# Stepwise mutation of a nanobody against Pcc1

The target was the transcription factor Pcc1 from Nitrososphaeria.

Target sequence: MQKDPDICIDTKIVIECKDEKDVQTIFKTLNPDNKEFPKGLEMEVQTNRTQFLLKVAFRDNNGEKNNINTLINTIEEIMEHIAIIKEVTKID

Starting nanobody, numbered sequentially along the chain: QVQLVESGGGLVQAGGSLRLSCAVSGRTFDLIAAGWFRQAPGKEREFVATILWNGDDTLYADSVKGRFTISRDTAKNMVFLQMNSLKIEDTALYYCAVSNRFRRRGGGWNYPMDYWGQGTQVTVSS

A model of the two together, with the target as the first chain:
Amino acid sequence: MQKDPDICIDTKIVIECKDEKDVQTIFKTLNPDNKEFPKGLEMEVQTNRTQFLLKVAFRDNNGEKNNINTLINTIEEIMEHIAIIKEVTKID
Amino acid sequence: QVQLVESGGGLVQAGGSLRLSCAVSGRTFDLIAAGWFRQAPGKEREFVATILWNGDDTLYADSVKGRFTISRDTAKNMVFLQMNSLKIEDTALYYCAVSNRFRRRGGGWNYPMDYWGQGTQVTVSS
């Protein structure tokens, strides 16, 4: 019997800020030093003027039951972190 | 809209030292990382070192660890590569590059390079 097919998910989040300084503040706070990123996930962060671009990709289904839950939890943690940054620094 | 100009290459004897410089101009506000890469004749371009544009995190290729040091001066928009204990195998065209992207996967991370210089030749003789 064949195994279930792999699931591939691409998430793109664009955050529009009022100015380039706010974008860089979010980027600096989210730029993790050396923490391991969850297996099966890939993150790419880019800034462009007043936009903060976050891409999270899920490509690996190593038989882990909760691989999709890991993606969801990772995105939620990132978005919660961004929300805290905006509150503390008064970013719109 | 970002331009890079390398300098400081040249001929040096094995065991010697060189310092490469890279002047970065244009729209630099969005830059997040800088790096040095090299290409020997007939070989693919290979990674040498990277540094965060506005931080201190560095990463080196195994072949240069302990011998090369990357640094930057963001106030002057300069990136440097101090090369010590040079070996004949270090002979290559050295490129400066910068990125406005950050990528993470598993236990690794990298900075895909968006802008490249023309390169400066380093030749190490015995």

None of these binders was made or assayed, and all structures and binding effects were predictions.

## Step 1. Arg101Ser

The CDR3 mutation Arg101Ser scored below the starting design, which remained the template, the best design so far. Arg101 had rested against target Gln46, whereas the serine variant could not be placed reliably on the target. Serine may have been too short to cover that part of the target's strand.

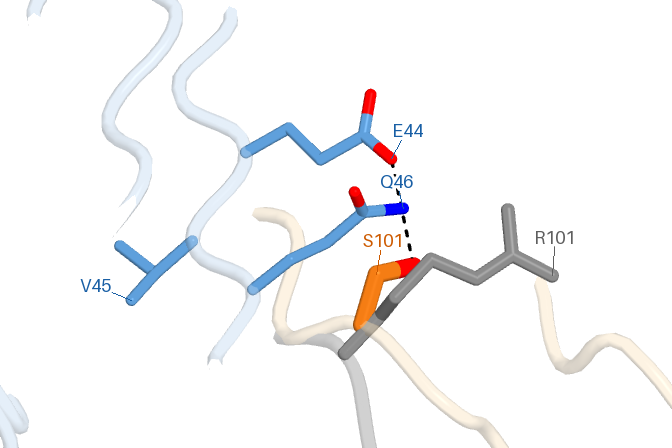
Arg101Ser near target Glu44, Val45 and Gln46, with the old side chain in gray, the new one in orange and the target in blue. These views use one predicted model apiece and draw its polar contacts as dashes; the text goes by what most predictions agree on, which may be fewer bonds.

## Step 2. Phe102Tyr and Arg103Glu

Predicted affinity fell with Phe102Tyr and Arg103Glu, and both were discarded. In the template, Phe102 lay against target Pro32, Met43 and Val45, and Arg103 formed a salt bridge with target Glu44. The variant had no well-defined binding mode. Repulsion between the new glutamate and Glu44 was a plausible cause, although this step did not separate the mutations.

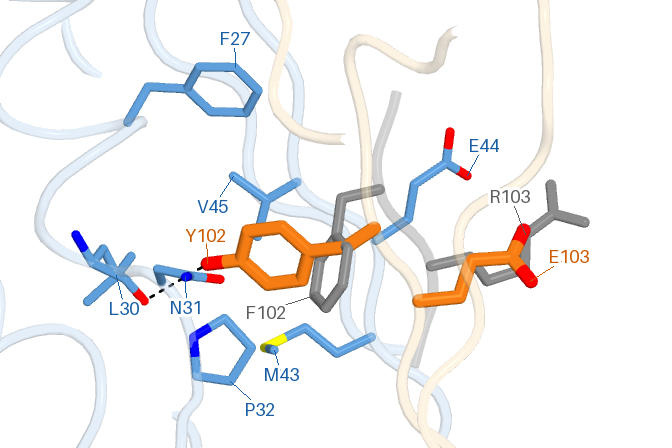
Phe102Tyr and Arg103Glu with target Phe27, Pro32, Met43, Glu44 and Val45.

## Step 3. Phe29His, Ile32Phe and Phe102Lys

Together, Phe29His, Ile32Phe and Phe102Lys were predicted to destabilize the complex, so the template stayed. In CDR1, Phe29 had contacted target Glu20 and Gln24, and Ile32 target Phe27. Lysine would bring a charge to the largely nonpolar site of binder Phe102, but with three mutations and an uncertain pose, none could be singled out.

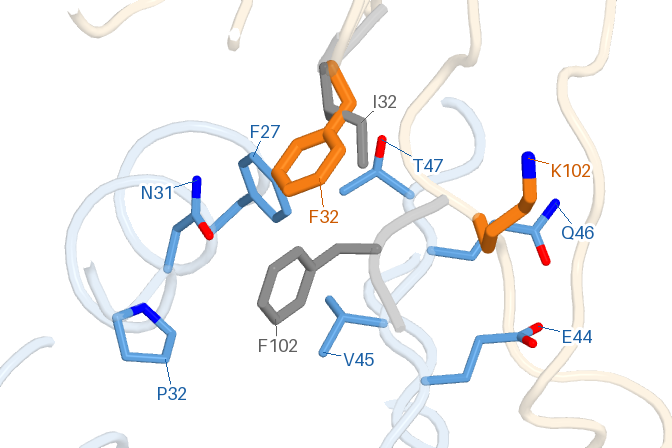
Phe102Lys and Ile32Phe laid onto the template's pose, near target Phe27, Pro32, Val45 and Thr47.

## Step 4. Asp30Asn and Arg105Tyr

The modelled interaction got stronger with Asp30Asn and Arg105Tyr, and this variant became the template. Asn30 kept the aspartate's contact with target Asn48 and its hydrogen bond to the Arg49 backbone. It added packing against target Thr47 and Arg49, and its own backbone bonded to Thr47. Tyr105 only grazed target Phe37, Leu41 and Glu42, where arginine had leaned on Glu42.

Elsewhere, binder Asn100 gained hydrogen bonds to the Thr47 backbone, while binder Asn54 lost its packing against target Lys28. A closer fit around Thr47 may have accounted for the pair's gain.

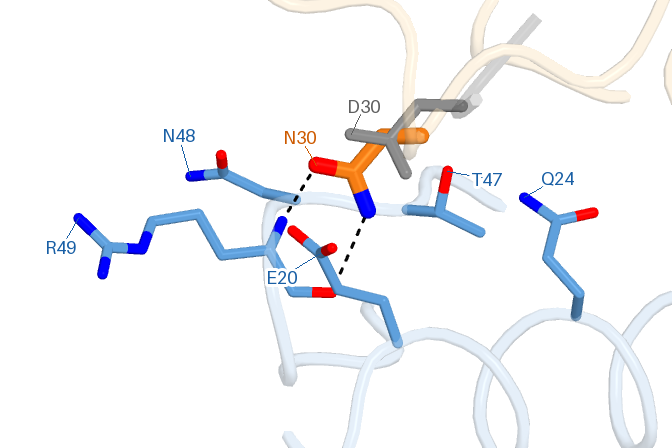
Asp30Asn beside target Thr47, Asn48 and Arg49.

## Step 5. Phe102Asn and Arg104Val

The variant carrying Phe102Asn and Arg104Val was expected to be a much weaker binder and was dropped. Phe102 had touched target Phe27, Asn31, Met43 and Val45. Arg104 had stretched along target Phe37 and Met43 and hydrogen-bonded to the Lys35 backbone. Their main chains had also paired with the target strand at Val45 and Met43. No dependable pose emerged, possibly because the smaller side chains removed packing that supported this pairing.

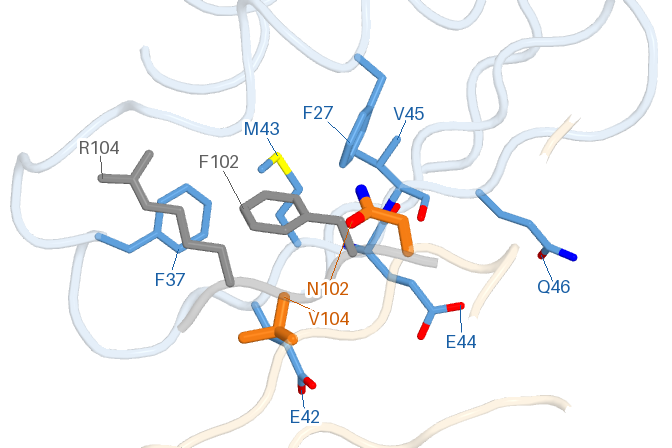
Phe102Asn and Arg104Val laid onto the template's pose, near target Phe27, Phe37, Met43 and Val45.

## Step 6. Ile32Asp

Ile32Asp lowered the predicted affinity and was not retained. Isoleucine had sat against target Phe27 and Thr47, and the variant's placement was uncertain. A carboxylate is costly to remove from water and probably suited the face of Phe27 poorly.

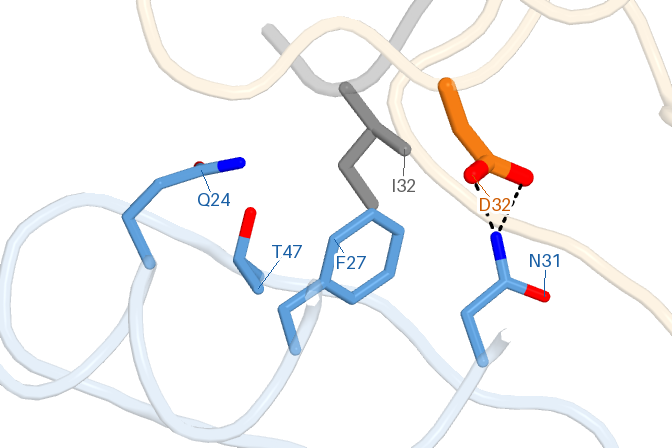
Ile32Asp with target Gln24, Phe27, Asn31 and Thr47.

## Step 7. Tyr111Trp

With Tyr111Trp in CDR3, the modelled interaction got weaker, and the template was unchanged. Tyrosine had hydrogen-bonded to target Asn31, but tryptophan, which is bulkier and lacks the hydroxyl, made no persistent contact. New packing of binder Arg103 against target Glu44 apparently did not compensate.

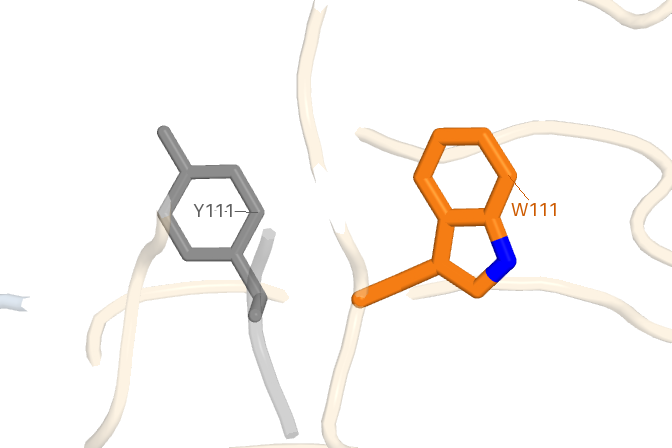
Tyr111Trp, with the old binder laid onto the new pose and no target residue close enough to draw.

## Step 8. Phe29Ser

Phe29Ser was predicted to stabilize the complex and entered the template. Phenylalanine had simply rested on target Glu20. Serine kept that contact, added a hydrogen bond to Glu20 and bonded through its backbone to target Gln24.

Binder Arg27 also gained a salt bridge with Glu20, while binder Asn100 and Arg103 added contacts with target Thr47 and Glu44, respectively. A small hydrogen-bonding side chain seemed to match this polar helix surface better than an aromatic ring.

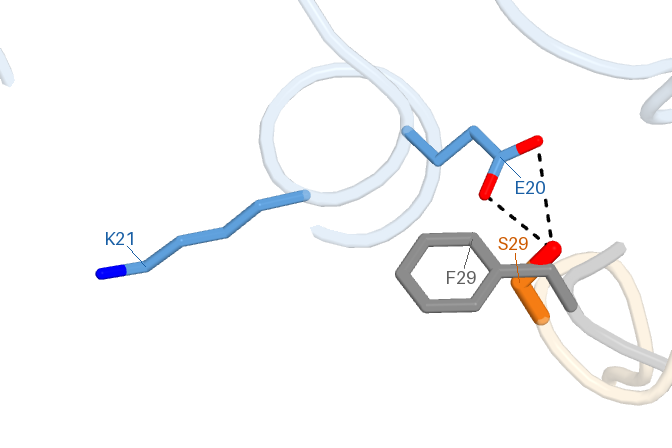
Phe29Ser next to target Glu20 and Lys21.

## Step 9. Asn30Ala

Asn30Ala scored below the template and was set aside. Alanine preserved the backbone bond to target Thr47 but gave up the packing along Thr47, Asn48 and Arg49 and the bond to the Arg49 backbone. Binder Arg27 lost its salt bridge and binder Ser29 some of its contacts, suggesting that Asn30 helped hold CDR1 in place.

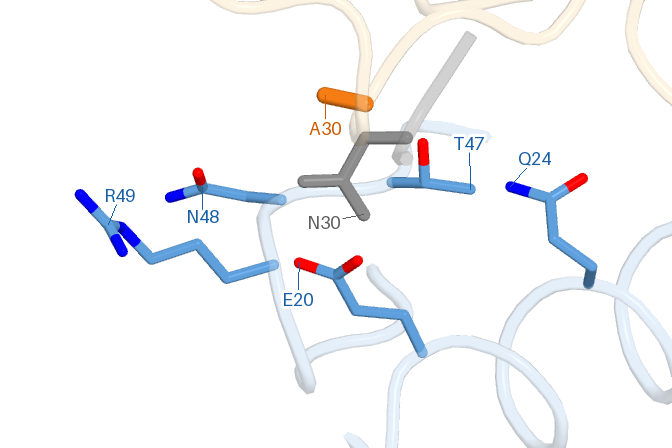
Asn30Ala with target Glu20, Gln24, Thr47, Asn48 and Arg49.

## Step 10. Ile32Leu and Arg104Gln

Predicted affinity rose with Ile32Leu and Arg104Gln, and both were carried forward. Leu32 reached target Phe27 and Thr47, where the template's isoleucine had met only Phe27, and binder Tyr111 also settled against Phe27.

Gln104 kept the contact with target Phe37 and the backbone pairing with Met43. It lost arginine's salt bridge to target Asp33, bond to Lys35 and packing against Met43, and binder Gly106 lost its backbone bond to Phe37. Better nonpolar packing around Phe27 may have outweighed these losses, but neither mutation was tried alone.

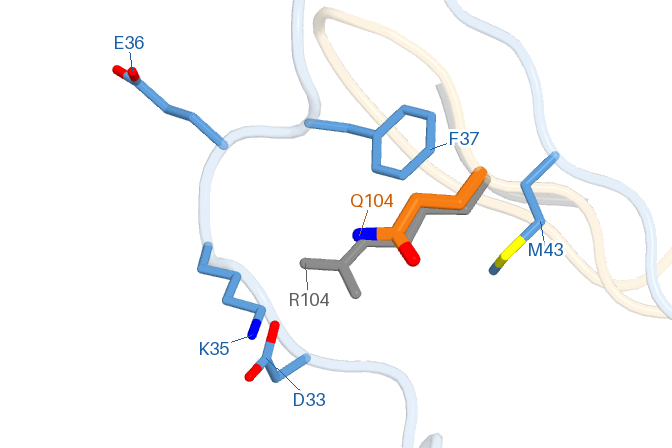
Arg104Gln with target Asp33, Lys35, Phe37 and Met43.

## Step 11. Ser29Asp, Leu32Trp and Asn54Gln

Ser29Asp, Leu32Trp and Asn54Gln made the modelled interaction far weaker and were rejected. Ser29 had bonded to target Glu20, Leu32 had contacted target Phe27 and Thr47, and Asn54 in CDR2 had bonded to target Gln24 and Lys28. The variant found no clear position. Repulsion from Glu20 and crowding at Phe27 were both possible explanations.

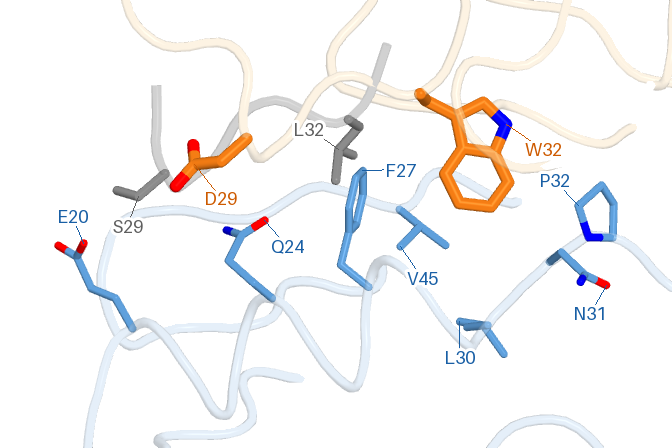
Leu32Trp and Ser29Asp near target Glu20, Gln24 and Phe27.

## Step 12. Gly107Ser

Gly107Ser left the predicted affinity essentially unchanged, and the template stood. This CDR3 glycine had made no lasting contact, and serine merely brushed target Glu36 and Phe37. Binder Gly106 regained its backbone bond to Phe37 without evident benefit.

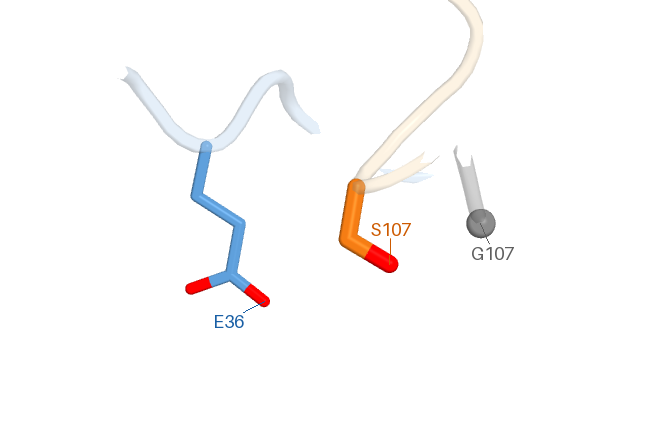
Gly107Ser beside target Glu36.

## Step 13. Arg103Thr

Arg103Thr scored far below the template and was not adopted. Threonine still touched target Glu44 but could not replace the salt bridge, and binder Tyr105 gained packing against target Leu41. The lost charge pair was the likeliest cause in this background.

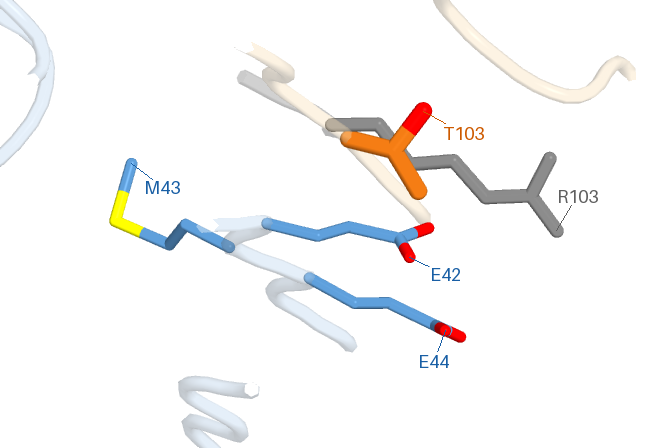
Arg103Thr with target Glu42, Met43 and Glu44.

## Step 14. Phe102Tyr and Gly107Ser

Phe102Tyr with Gly107Ser scored about level with the template, which was kept. Tyr102 preserved the ring's contacts with target Phe27, Pro32 and Met43 and the backbone pairing with Val45. It also reached target Asp33 and bonded to the Pro32 backbone. Ser107 skimmed target Glu36, while binder Gly106 and Tyr111 gained bonds to target Phe37 and Asp33, respectively. The site appeared to accept either ring, pointing to Arg103Glu as the likelier liability in step 2.

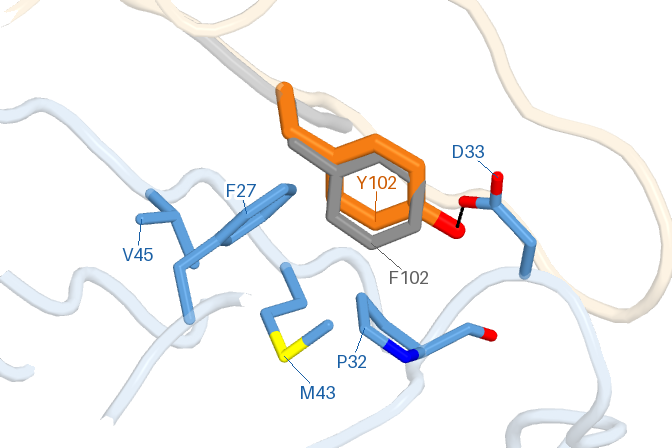
Phe102Tyr among target Phe27, Pro32, Asp33, Met43 and Val45.

## Step 15. Asn54Gln

The modelled interaction held steady with Asn54Gln, which was not taken forward. Hydrogen bonds to target Gln24 and Lys28 gave way to packing against Gln24, and binder Gln104 gained packing against target Met43. These changes seemed to balance, making this mutation an unlikely main cause of the fall in step 11.

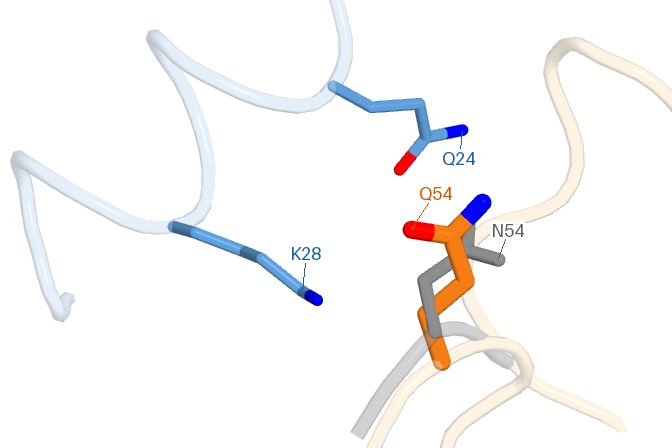
Asn54Gln near target Gln24 and Lys28.

## Step 16. Leu52Gln, Arg103Thr and Gly107Ser

The combination of Leu52Gln, Arg103Thr and Gly107Ser was expected to be a stronger binder and became the template. In CDR2, Gln52 hydrogen-bonded to target Asp33, whereas leucine had made no consistent contact. Thr103 again touched target Glu44 without a salt bridge, and Ser107 scarcely reached target Glu36. Binder Phe102 gained packing against target Asp33, binder Gln104 a bond to the target Pro32 backbone, and binder Tyr105 a contact with target Gly40.

Alone, Arg103Thr had been strongly unfavorable and Gly107Ser neutral. Gln52 was therefore a plausible source of the gain, perhaps by securing the loop around Asp33, but it was never isolated and the mutations may have acted jointly.

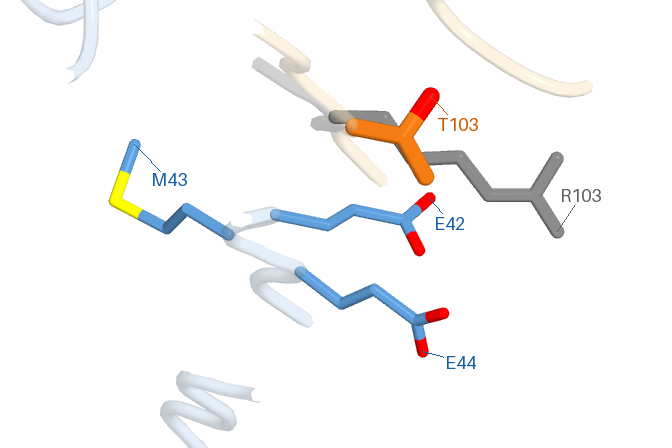
Arg103Thr alongside target Glu42, Met43 and Glu44.

## The final design and the target's preferences

The step 16 variant was the best overall, scoring far above the starting design with a confidently predicted interface.

Final sequence: QVQLVESGGGLVQAGGSLRLSCAVSGRTSNLLAAGWFRQAPGKEREFVATIQWNGDDTLYADSVKGRFTISRDTAKNMVFLQMNSLKIEDTALYYCAVSNRFTQYGSGWNYPMDYWGQGTQVTVSS

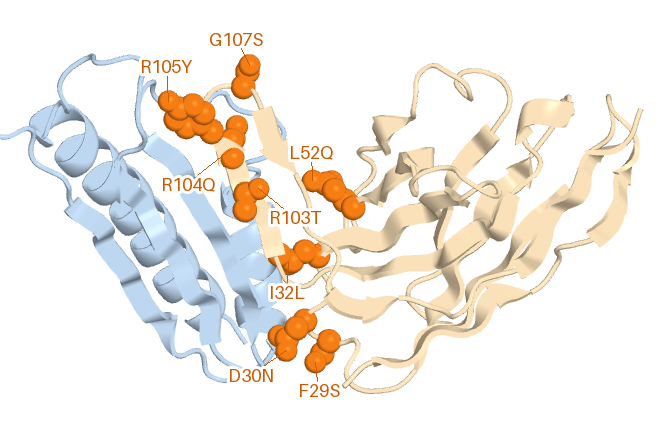
The final complex, with the target in pale blue, the binder in pale orange and side chains that differ from the start as orange spheres.

The predictions favored a CDR3 whose backbone paired with target Met43, Val45 and Thr47. On the binder, they preferred an aromatic ring at 102, arginine over serine at 101, tyrosine over tryptophan at 111, and a long polar side chain at 104 against target Phe37. In CDR1 they favored serine at 29 for target Glu20, asparagine at 30 along target Thr47 to Arg49, and an aliphatic residue at 32 on target Phe27. Binder Gln52, facing target Asp33, and binder Tyr105 were supported only in combinations, while the single mutations at 54 and 107 mattered little.

The predictions disfavored aspartate at binder position 32 and alanine at 30. Less certainly, because they came with other mutations, acids at 29 or 103, aromatic residues at 32 and loss of the ring at 102 also fared poorly. Giving up the salt bridge from binder Arg103 to target Glu44 was costly alone and was tolerated only alongside Gln52 and Ser107.